Target, HicB-like antitoxin of toxin-antitoxin system domain-containing protein from Eubacteriales (possibly a single domain): MSLKEYMELPYSMSIIPDTVEGGFTVIFPELPGCMTCGDTIEEAVEMAMDAKKCWLEDAIEMGKKIPLP

Starting antibody Fv, with heavy (HC) and light (LC) chains each numbered sequentially: VH: QVQLQQSGAELVRPGTSVKISCKASGYLFQYIIYGWVKQRPGHGLEWIGDIYPKSGVTNYNEKFKGKATLTADTSSSTAYMQLSSLTSEDSAVYFCATVSNAKDYWGQGTTLTVSS VL: DIQMTQSSSSFSVSLGDRTTITCKASEDISNKLAWFQQKPGNAPRLLISGASTLRTGVPSRFSGSGSGKDYTLSITSLQTEDVATYYCQQVHTEDSTFGGGTKLEIK

Predicted complex (target, then binder):
Amino acid sequence: MSLKEYMELPYSMSIIPDTVEGGFTVIFPELPGCMTCGDTIEEAVEMAMDAKKCWLEDAIEMGKKIPLP
Amino acid sequence: QVQLQQSGAELVRPGTSVKISCKASGYLFQYIIYGWVKQRPGHGLEWIGDIYPKSGVTNYNEKFKGKATLTADTSSSTAYMQLSSLTSEDSAVYFCATVSNAKDYWGQGTTLTVSS
Amino acid sequence: DIQMTQSSSSFSVSLGDRTTITCKASEDISNKLAWFQQKPGNAPRLLISGASTLRTGVPSRFSGSGSGKDYTLSITSLQTEDVATYYCQQVHTEDSTFGGGTKLEIK
Repeated sequence: MSLKEYMELPYSMSIIPDTVEGGFTVIFPELPGCMTCGDTIEEAVEMAMDAKKCWLEDAIEMGKKIPLP
Repeated sequence: QVQLQQSGAELVRPGTSVKISCKASGYLFQYIIYGWVKQRPGHGLEWIGDIYPKSGVTNYNEKFKGKATLTADTSSSTAYMQLSSLTSEDSAVYFCATVSNAKDYWGQGTTLTVSS
Repeated sequence: DIQMTQSSSSFSVSLGDRTTITCKASEDISNKLAWFQQKPGNAPRLLISGASTLRTGVPSRFSGSGSGKDYTLSITSLQTEDVATYYCQQVHTEDSTFGGGTKLEIK
């Protein structure tokens, strides 16, 4: 399965306000360690999509088993 | 912000086991990968393995398979590393750390001394 | 296992100067390389991932480059707080390994 095909799969995204430091944390619970943060929801989600792509690229290159949604 | 508080220094005899804890503060414990690193003078850093608490999935450096066992307890927000069949080669400082695309956080280290 | 070699164990460098720290892998690691800083008495800190991606909160005077087997960490305009030991780590294989470290001192 290609990077493009994985990017089209419906992986969950959780957006969590950081009430201590401000801003937002975005995680992909199905992709271990794939998370980012940002000052606004829009920024955090944009950075999260880039992180998802990088996470999947690395996993494909390493031949790691990639969880399905 | 995540803070990692490790259990205190250990002085133990060869052939025994020890369990080092790494308590995380924060609300995202189960969604964060916790890694473990060994540091000895003259030997630098060695990656031991990591755990993802939500799934329980672990990855181990082959060198530490059979030596280290990683577990996590979501109810106490604590990751654990058990080291078995201790020898003097296991004397080191051990760190837990978060592994993610975001900022890394590290525990303060736990000094293990194995002596007869 | 992939061996990571940092050829210099220590440097002395003047404040404000540029320095580079090198790291050589025993085989191609496809830019799957991290750089860590560790100050005396402290835990390590991730500076760079993916050979060249600067982590959040790391000063822009740090940069990473390289490919294949050969990688460098560059520090421009060296500051007093940069006194530390620097480690490279390959994350290309599950049996991840670190270099031996390079201690940076200010003269």

All structures and binding effects described here were inferred by computation, and none was observed experimentally.

## Step 1: HC position 52

HC p.Tyr52Lys, in CDR-H2, left predicted binding about the same. The tyrosine had hydrogen-bonded to the backbone of target Pro29 and rested against Pro32. In a different pose, the lysine instead met Cys54 and formed a salt bridge with Glu57, which may have offset those losses. The starting design remained the reference.

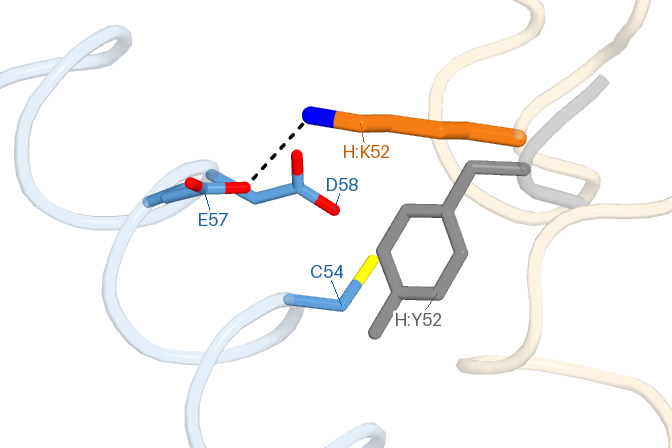
HC p.Tyr52Lys near target Cys54, Glu57 and Asp58, with the old binder overlaid on the new pose (old side chain gray, new orange, target residues blue). In every panel, a dashed line is a polar contact in that particular model; the text goes by what most predictions agree on, which may be fewer bonds.

## Step 2: HC position 31 and LC position 91

The variant carrying HC p.Tyr31Arg and LC p.Val91Thr underperformed in silico. HC Tyr31, in CDR-H1, had lain against target Ile27 and Pro29, whereas LC Val91, in CDR-L3, had only grazed Met62. The variant could not be placed reliably. A charged side chain may have suited the nonpolar patch poorly, although neither substitution was isolated.

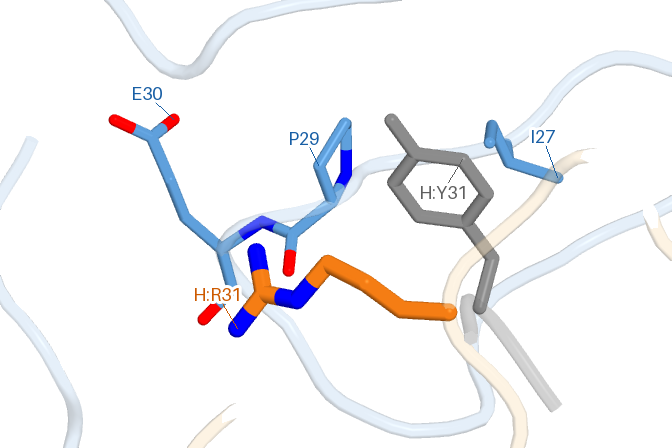
HC p.Tyr31Arg near target Ile27, Pro29 and Glu30, overlaid on the earlier pose.

## Step 3: LC position 30

LC p.Ser30Tyr, in CDR-L1, was expected neither to help nor to hurt. Serine and tyrosine each made only marginal contact with target Glu61, so the ring apparently found little to engage. It was not kept.

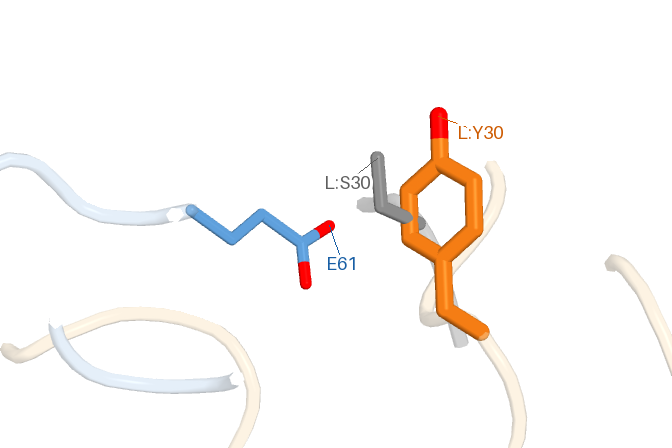
HC-partnered light chain substitution LC p.Ser30Tyr beside target Glu61.

## Step 4: HC positions 27 and 101

Together, HC p.Tyr27Phe and HC p.Asn101Leu were predicted to worsen binding. HC Tyr27 had contacted target Ile16, while HC Asn101, in CDR-H3, had touched Ala51 and shared a backbone-to-backbone hydrogen bond with Gly33. Each substitution removed a polar group, but with the resulting pose uncertain, neither could be singled out.

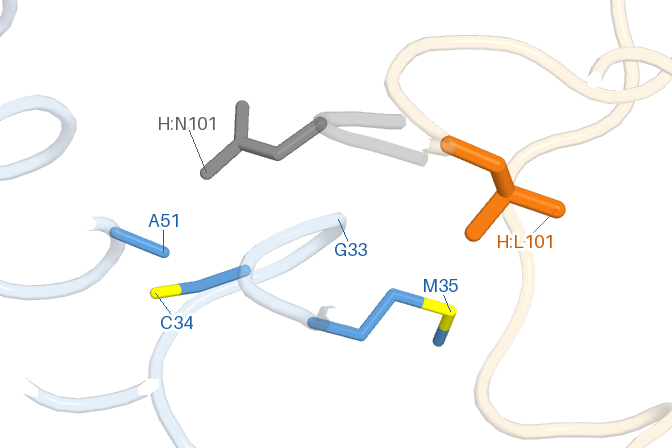
HC p.Asn101Leu near target Gly33, Cys34, Met35 and Ala51.

## Step 5: HC position 101

HC p.Asn101Arg alone was predicted to bind worse, and no dependable pose emerged. The bond to target Gly33 had used the main chain, which arginine also offers. The longer, charged side chain may therefore have fitted badly where the compact asparagine had approached Ala51.

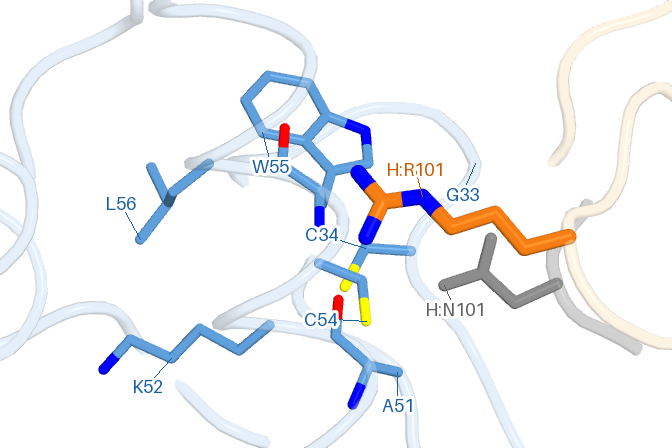
HC p.Asn101Arg near target Gly33, Cys34, Ala51 and Cys54, overlaid on the earlier pose.

## Step 6: HC positions 31 and 100

Combining HC p.Tyr31Thr with HC p.Ser100Phe was expected to hurt. Threonine offered less surface for target Ile27 and Pro29, and phenylalanine placed a rigid ring where serine had met Met35. Either could have been responsible, as the variant's contacts were unresolved.

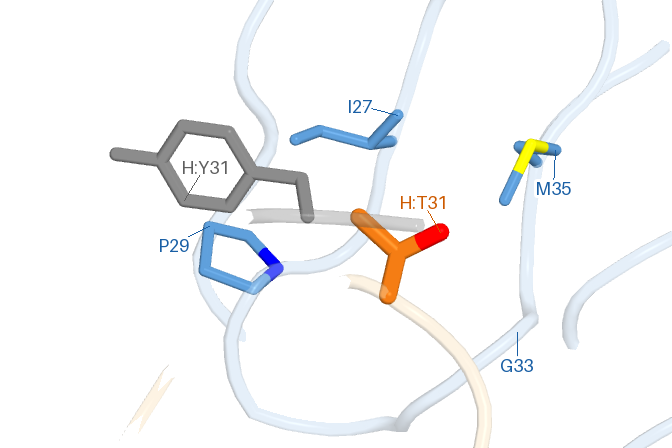
HC p.Tyr31Thr near target Ile27, Pro29, Gly33 and Met35.

## Step 7: HC positions 52 and 101

HC p.Tyr52Phe with HC p.Asn101Leu underperformed in silico, without a trustworthy pose. Phenylalanine lacked the hydroxyl that had presumably bonded to the backbone of target Pro29, and leucine again displaced the asparagine beside Gly33. Their effects could not be separated.

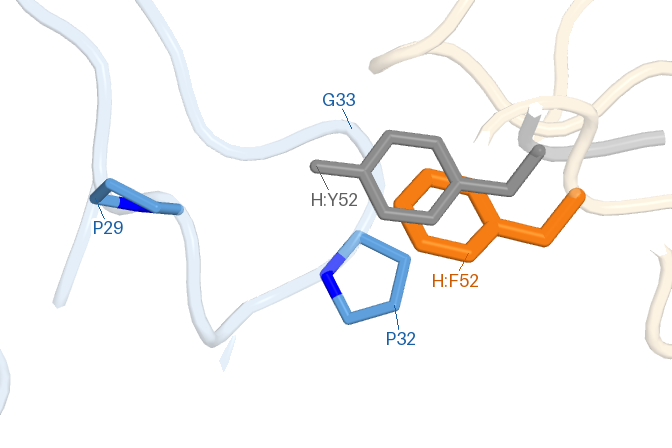
HC p.Tyr52Phe near target Pro29, Pro32 and Gly33.

## Step 8: HC position 102 and LC position 91

HC p.Ala102Leu plus LC p.Val91Thr outperformed the reference in silico and replaced it. In CDR-H3, alanine had scarcely reached target Met35, whereas leucine settled against Met35 and Thr36. LC Thr91, like the valine, only skimmed Met62, and HC Tyr27 gained contact with Asp18. The added nonpolar surface was a plausible but unisolated cause. That LC Thr91 was tolerated here pointed toward HC Arg31 as the liability in step 2.

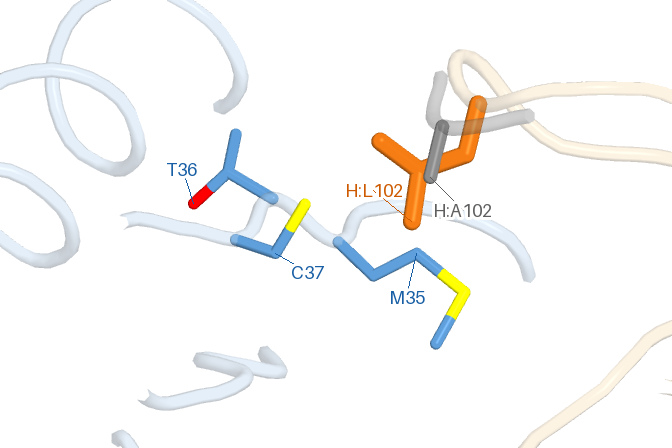
HC p.Ala102Leu near target Met35, Thr36 and Cys37.

## Step 9: HC position 54

Binding was predicted to improve with HC p.Lys54Tyr, in CDR-H2, which entered the reference. The lysine had brushed target Pro29, and the tyrosine made fuller contact, as aromatic rings often do with proline. HC Tyr31 also reached Ile16. These gains apparently outweighed the loss of a salt bridge between LC Lys32 and target Glu61.

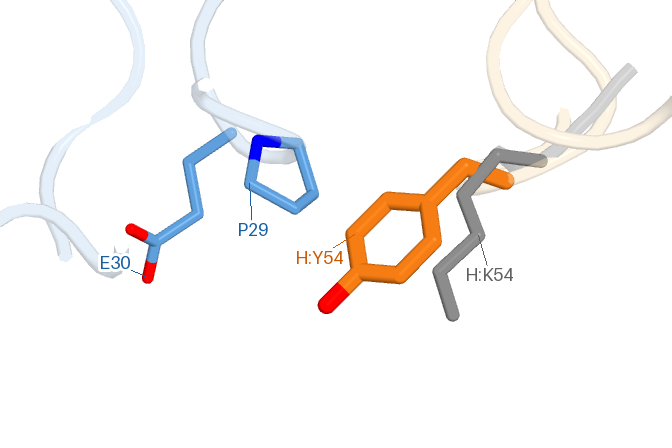
HC p.Lys54Tyr near target Pro29 and Glu30.

## Step 10: HC positions 32 and 101

The pair HC p.Ile32Ala and HC p.Asn101Tyr was predicted to bind worse. HC position 32 lost its faint contact with target Met35. HC Asn101 had by then been hydrogen-bonded to the Met35 backbone, and tyrosine traded this for contact with Ala51 and Cys54. LC Lys32 recovered its bridge to Glu61, but HC Tyr31 left Ile16. The lost hydrogen bond may have contributed.

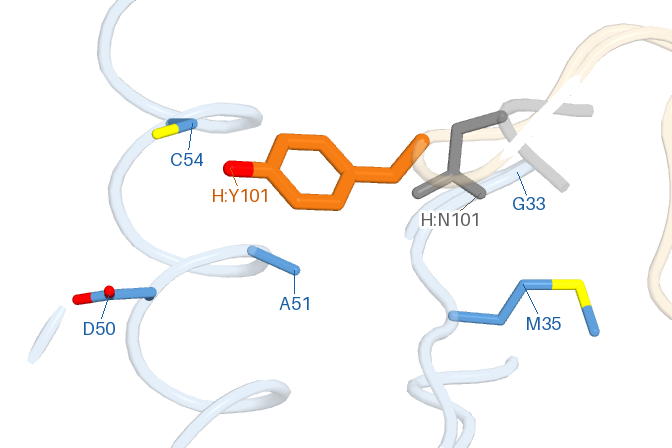
HC p.Asn101Tyr near target Gly33, Met35, Ala51 and Cys54.

## Step 11: HC position 31

On its own, HC p.Tyr31Asp underperformed in silico. Tyrosine had spanned target Ile16, Ile27 and Pro29, but aspartate retained only Ile27. A new contact between HC Tyr54 and Glu30 did not compensate. Consistent with the arginine and threonine variants, this suggested that the patch preferred a broad, largely nonpolar side chain.

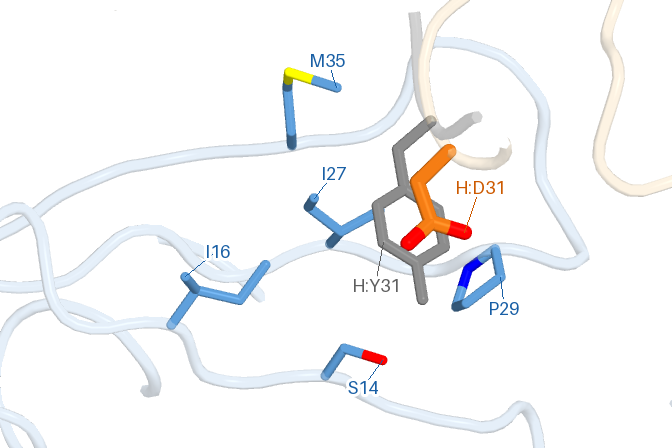
HC p.Tyr31Asp near target Ile16, Ile27, Pro29 and Met35.

## Step 12: HC positions 52 and 101

HC p.Tyr52Val combined with HC p.Asn101Tyr was predicted to bind far worse, and its placement was uncertain. The original residues had hydrogen-bonded to the target backbone at Pro29 and Met35, respectively, and HC Tyr52 had also covered Pro29 and Pro32. Disturbing both anchors at once might explain the size of the decline.

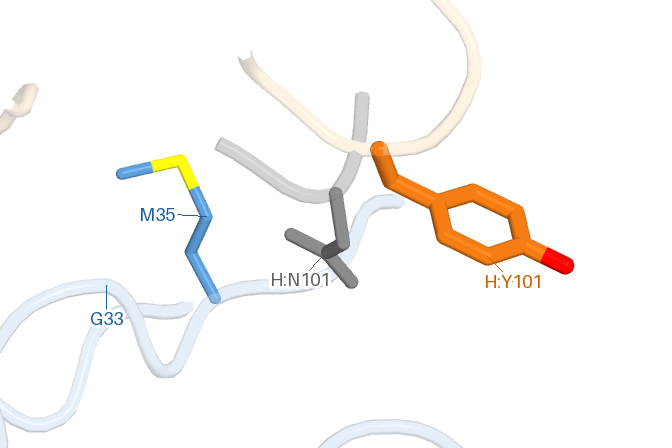
HC p.Asn101Tyr near target Gly33 and Met35, overlaid on the earlier pose.

## Step 13: HC positions 99 and 100

HC p.Val99Asp and HC p.Ser100Met were jointly expected to help, and both were carried forward. Neither original CDR-H3 residue had held a stable target contact in the reference. In a shifted pose, methionine lay against Met35 and aspartate lightly touched Gly33 and Lys64. HC Tyr31 and HC Asn101 gained main-chain hydrogen bonds with Gly33, and HC Ile32 closed on Met35, while HC Tyr31 released Ile16 and HC Leu102 left Met35. The benefit may have come from this overall reseating.

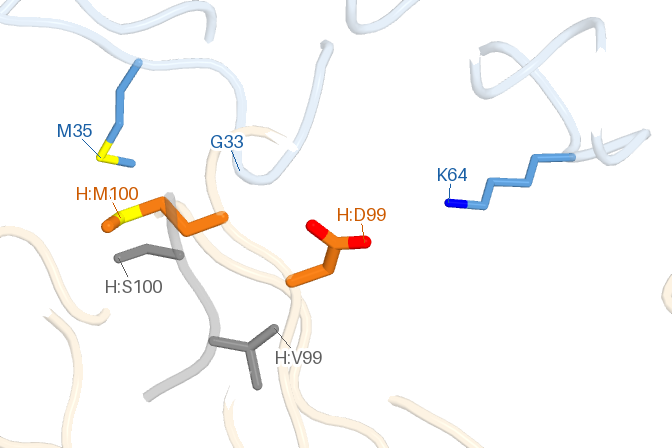
HC p.Ser100Met and HC p.Val99Asp near target Gly33, Met35 and Lys64.

## Step 14: HC positions 33 and 102

HC p.Ile33Met with HC p.Leu102Tyr performed on a par with the reference in silico and was not retained. Methionine preserved the contact with target Pro32, and tyrosine kept Asp58 but lost Cys54. HC Met100 gained contact with Gly33, as did LC Thr53 with Glu61, so gains and losses may have cancelled.

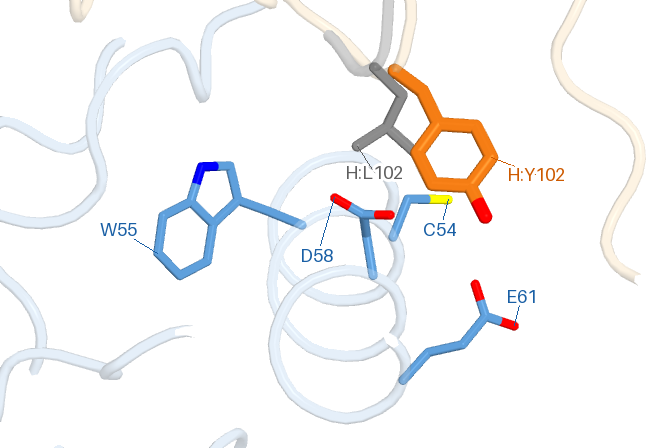
HC p.Leu102Tyr near target Cys54, Trp55, Asp58 and Glu61.

## Step 15: HC position 33 and LC position 55

The variant with HC p.Ile33Leu and LC p.Arg55Lys was predicted to bind better and became the reference. Leucine touched target Pro32 more lightly than isoleucine had, and in CDR-L2 lysine maintained arginine's salt bridge with Asp58. These contacts did not explain the improvement.

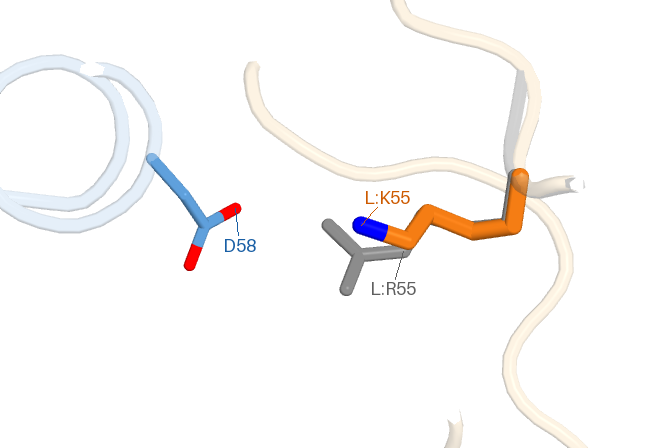
LC p.Arg55Lys beside target Asp58.

## Final design and target preferences

The best design, from step 15, was predicted to bind far better than the start, with a confidently modelled interface. It carried HC p.Ile33Leu, p.Lys54Tyr, p.Val99Asp, p.Ser100Met and p.Ala102Leu, together with LC p.Arg55Lys and p.Val91Thr.

Final sequence: VH: QVQLQQSGAELVRPGTSVKISCKASGYLFQYILYGWVKQRPGHGLEWIGDIYPYSGVTNYNEKFKGKATLTADTSSSTAYMQLSSLTSEDSAVYFCATDMNLKDYWGQGTTLTVSS VL: DIQMTQSSSSFSVSLGDRTTITCKASEDISNKLAWFQQKPGNAPRLLISGASTLKTGVPSRFSGSGSGKDYTLSITSLQTEDVATYYCQQTHTEDSTFGGGTKLEIK

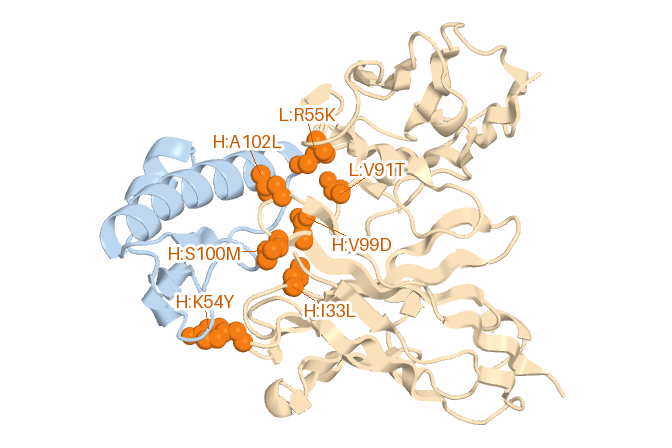
The whole final complex, with the target pale blue, the binder pale orange and side chains differing from the start as orange spheres.

The predictions favored aromatic cover of target Ile27, Pro29 and Pro32, supplied by tyrosines at HC 31, 52 and 54, although lysine was tolerated at HC 52 in another pose. They also favored nonpolar, non-aromatic side chains around Met35 (HC Ile32 and HC Met100) and Cys54 (HC Leu102, where a tyrosine variant fared similarly). The exposed target backbone accepted hydrogen bonds with HC Tyr52 at Pro29, HC Tyr31 at Gly33, and the compact HC Asn101 at Gly33 and Met35.

The target's helix and following loop drew polar partners, mostly untested individually. LC Lys55 paired with Asp58, LC Ser49 and LC Thr53 hydrogen-bonded to Glu61, and LC Thr91 bonded to the Met62 backbone. LC Glu94 bridged to Lys65 and HC Asp99 to Lys64, though HC Asp99 also lay close to the like-charged Asp58.

The changes to avoid, by these predictions, were small or charged residues at HC 31 and larger or hydrophobic ones at HC 101, especially alongside loss of the ring at HC 52.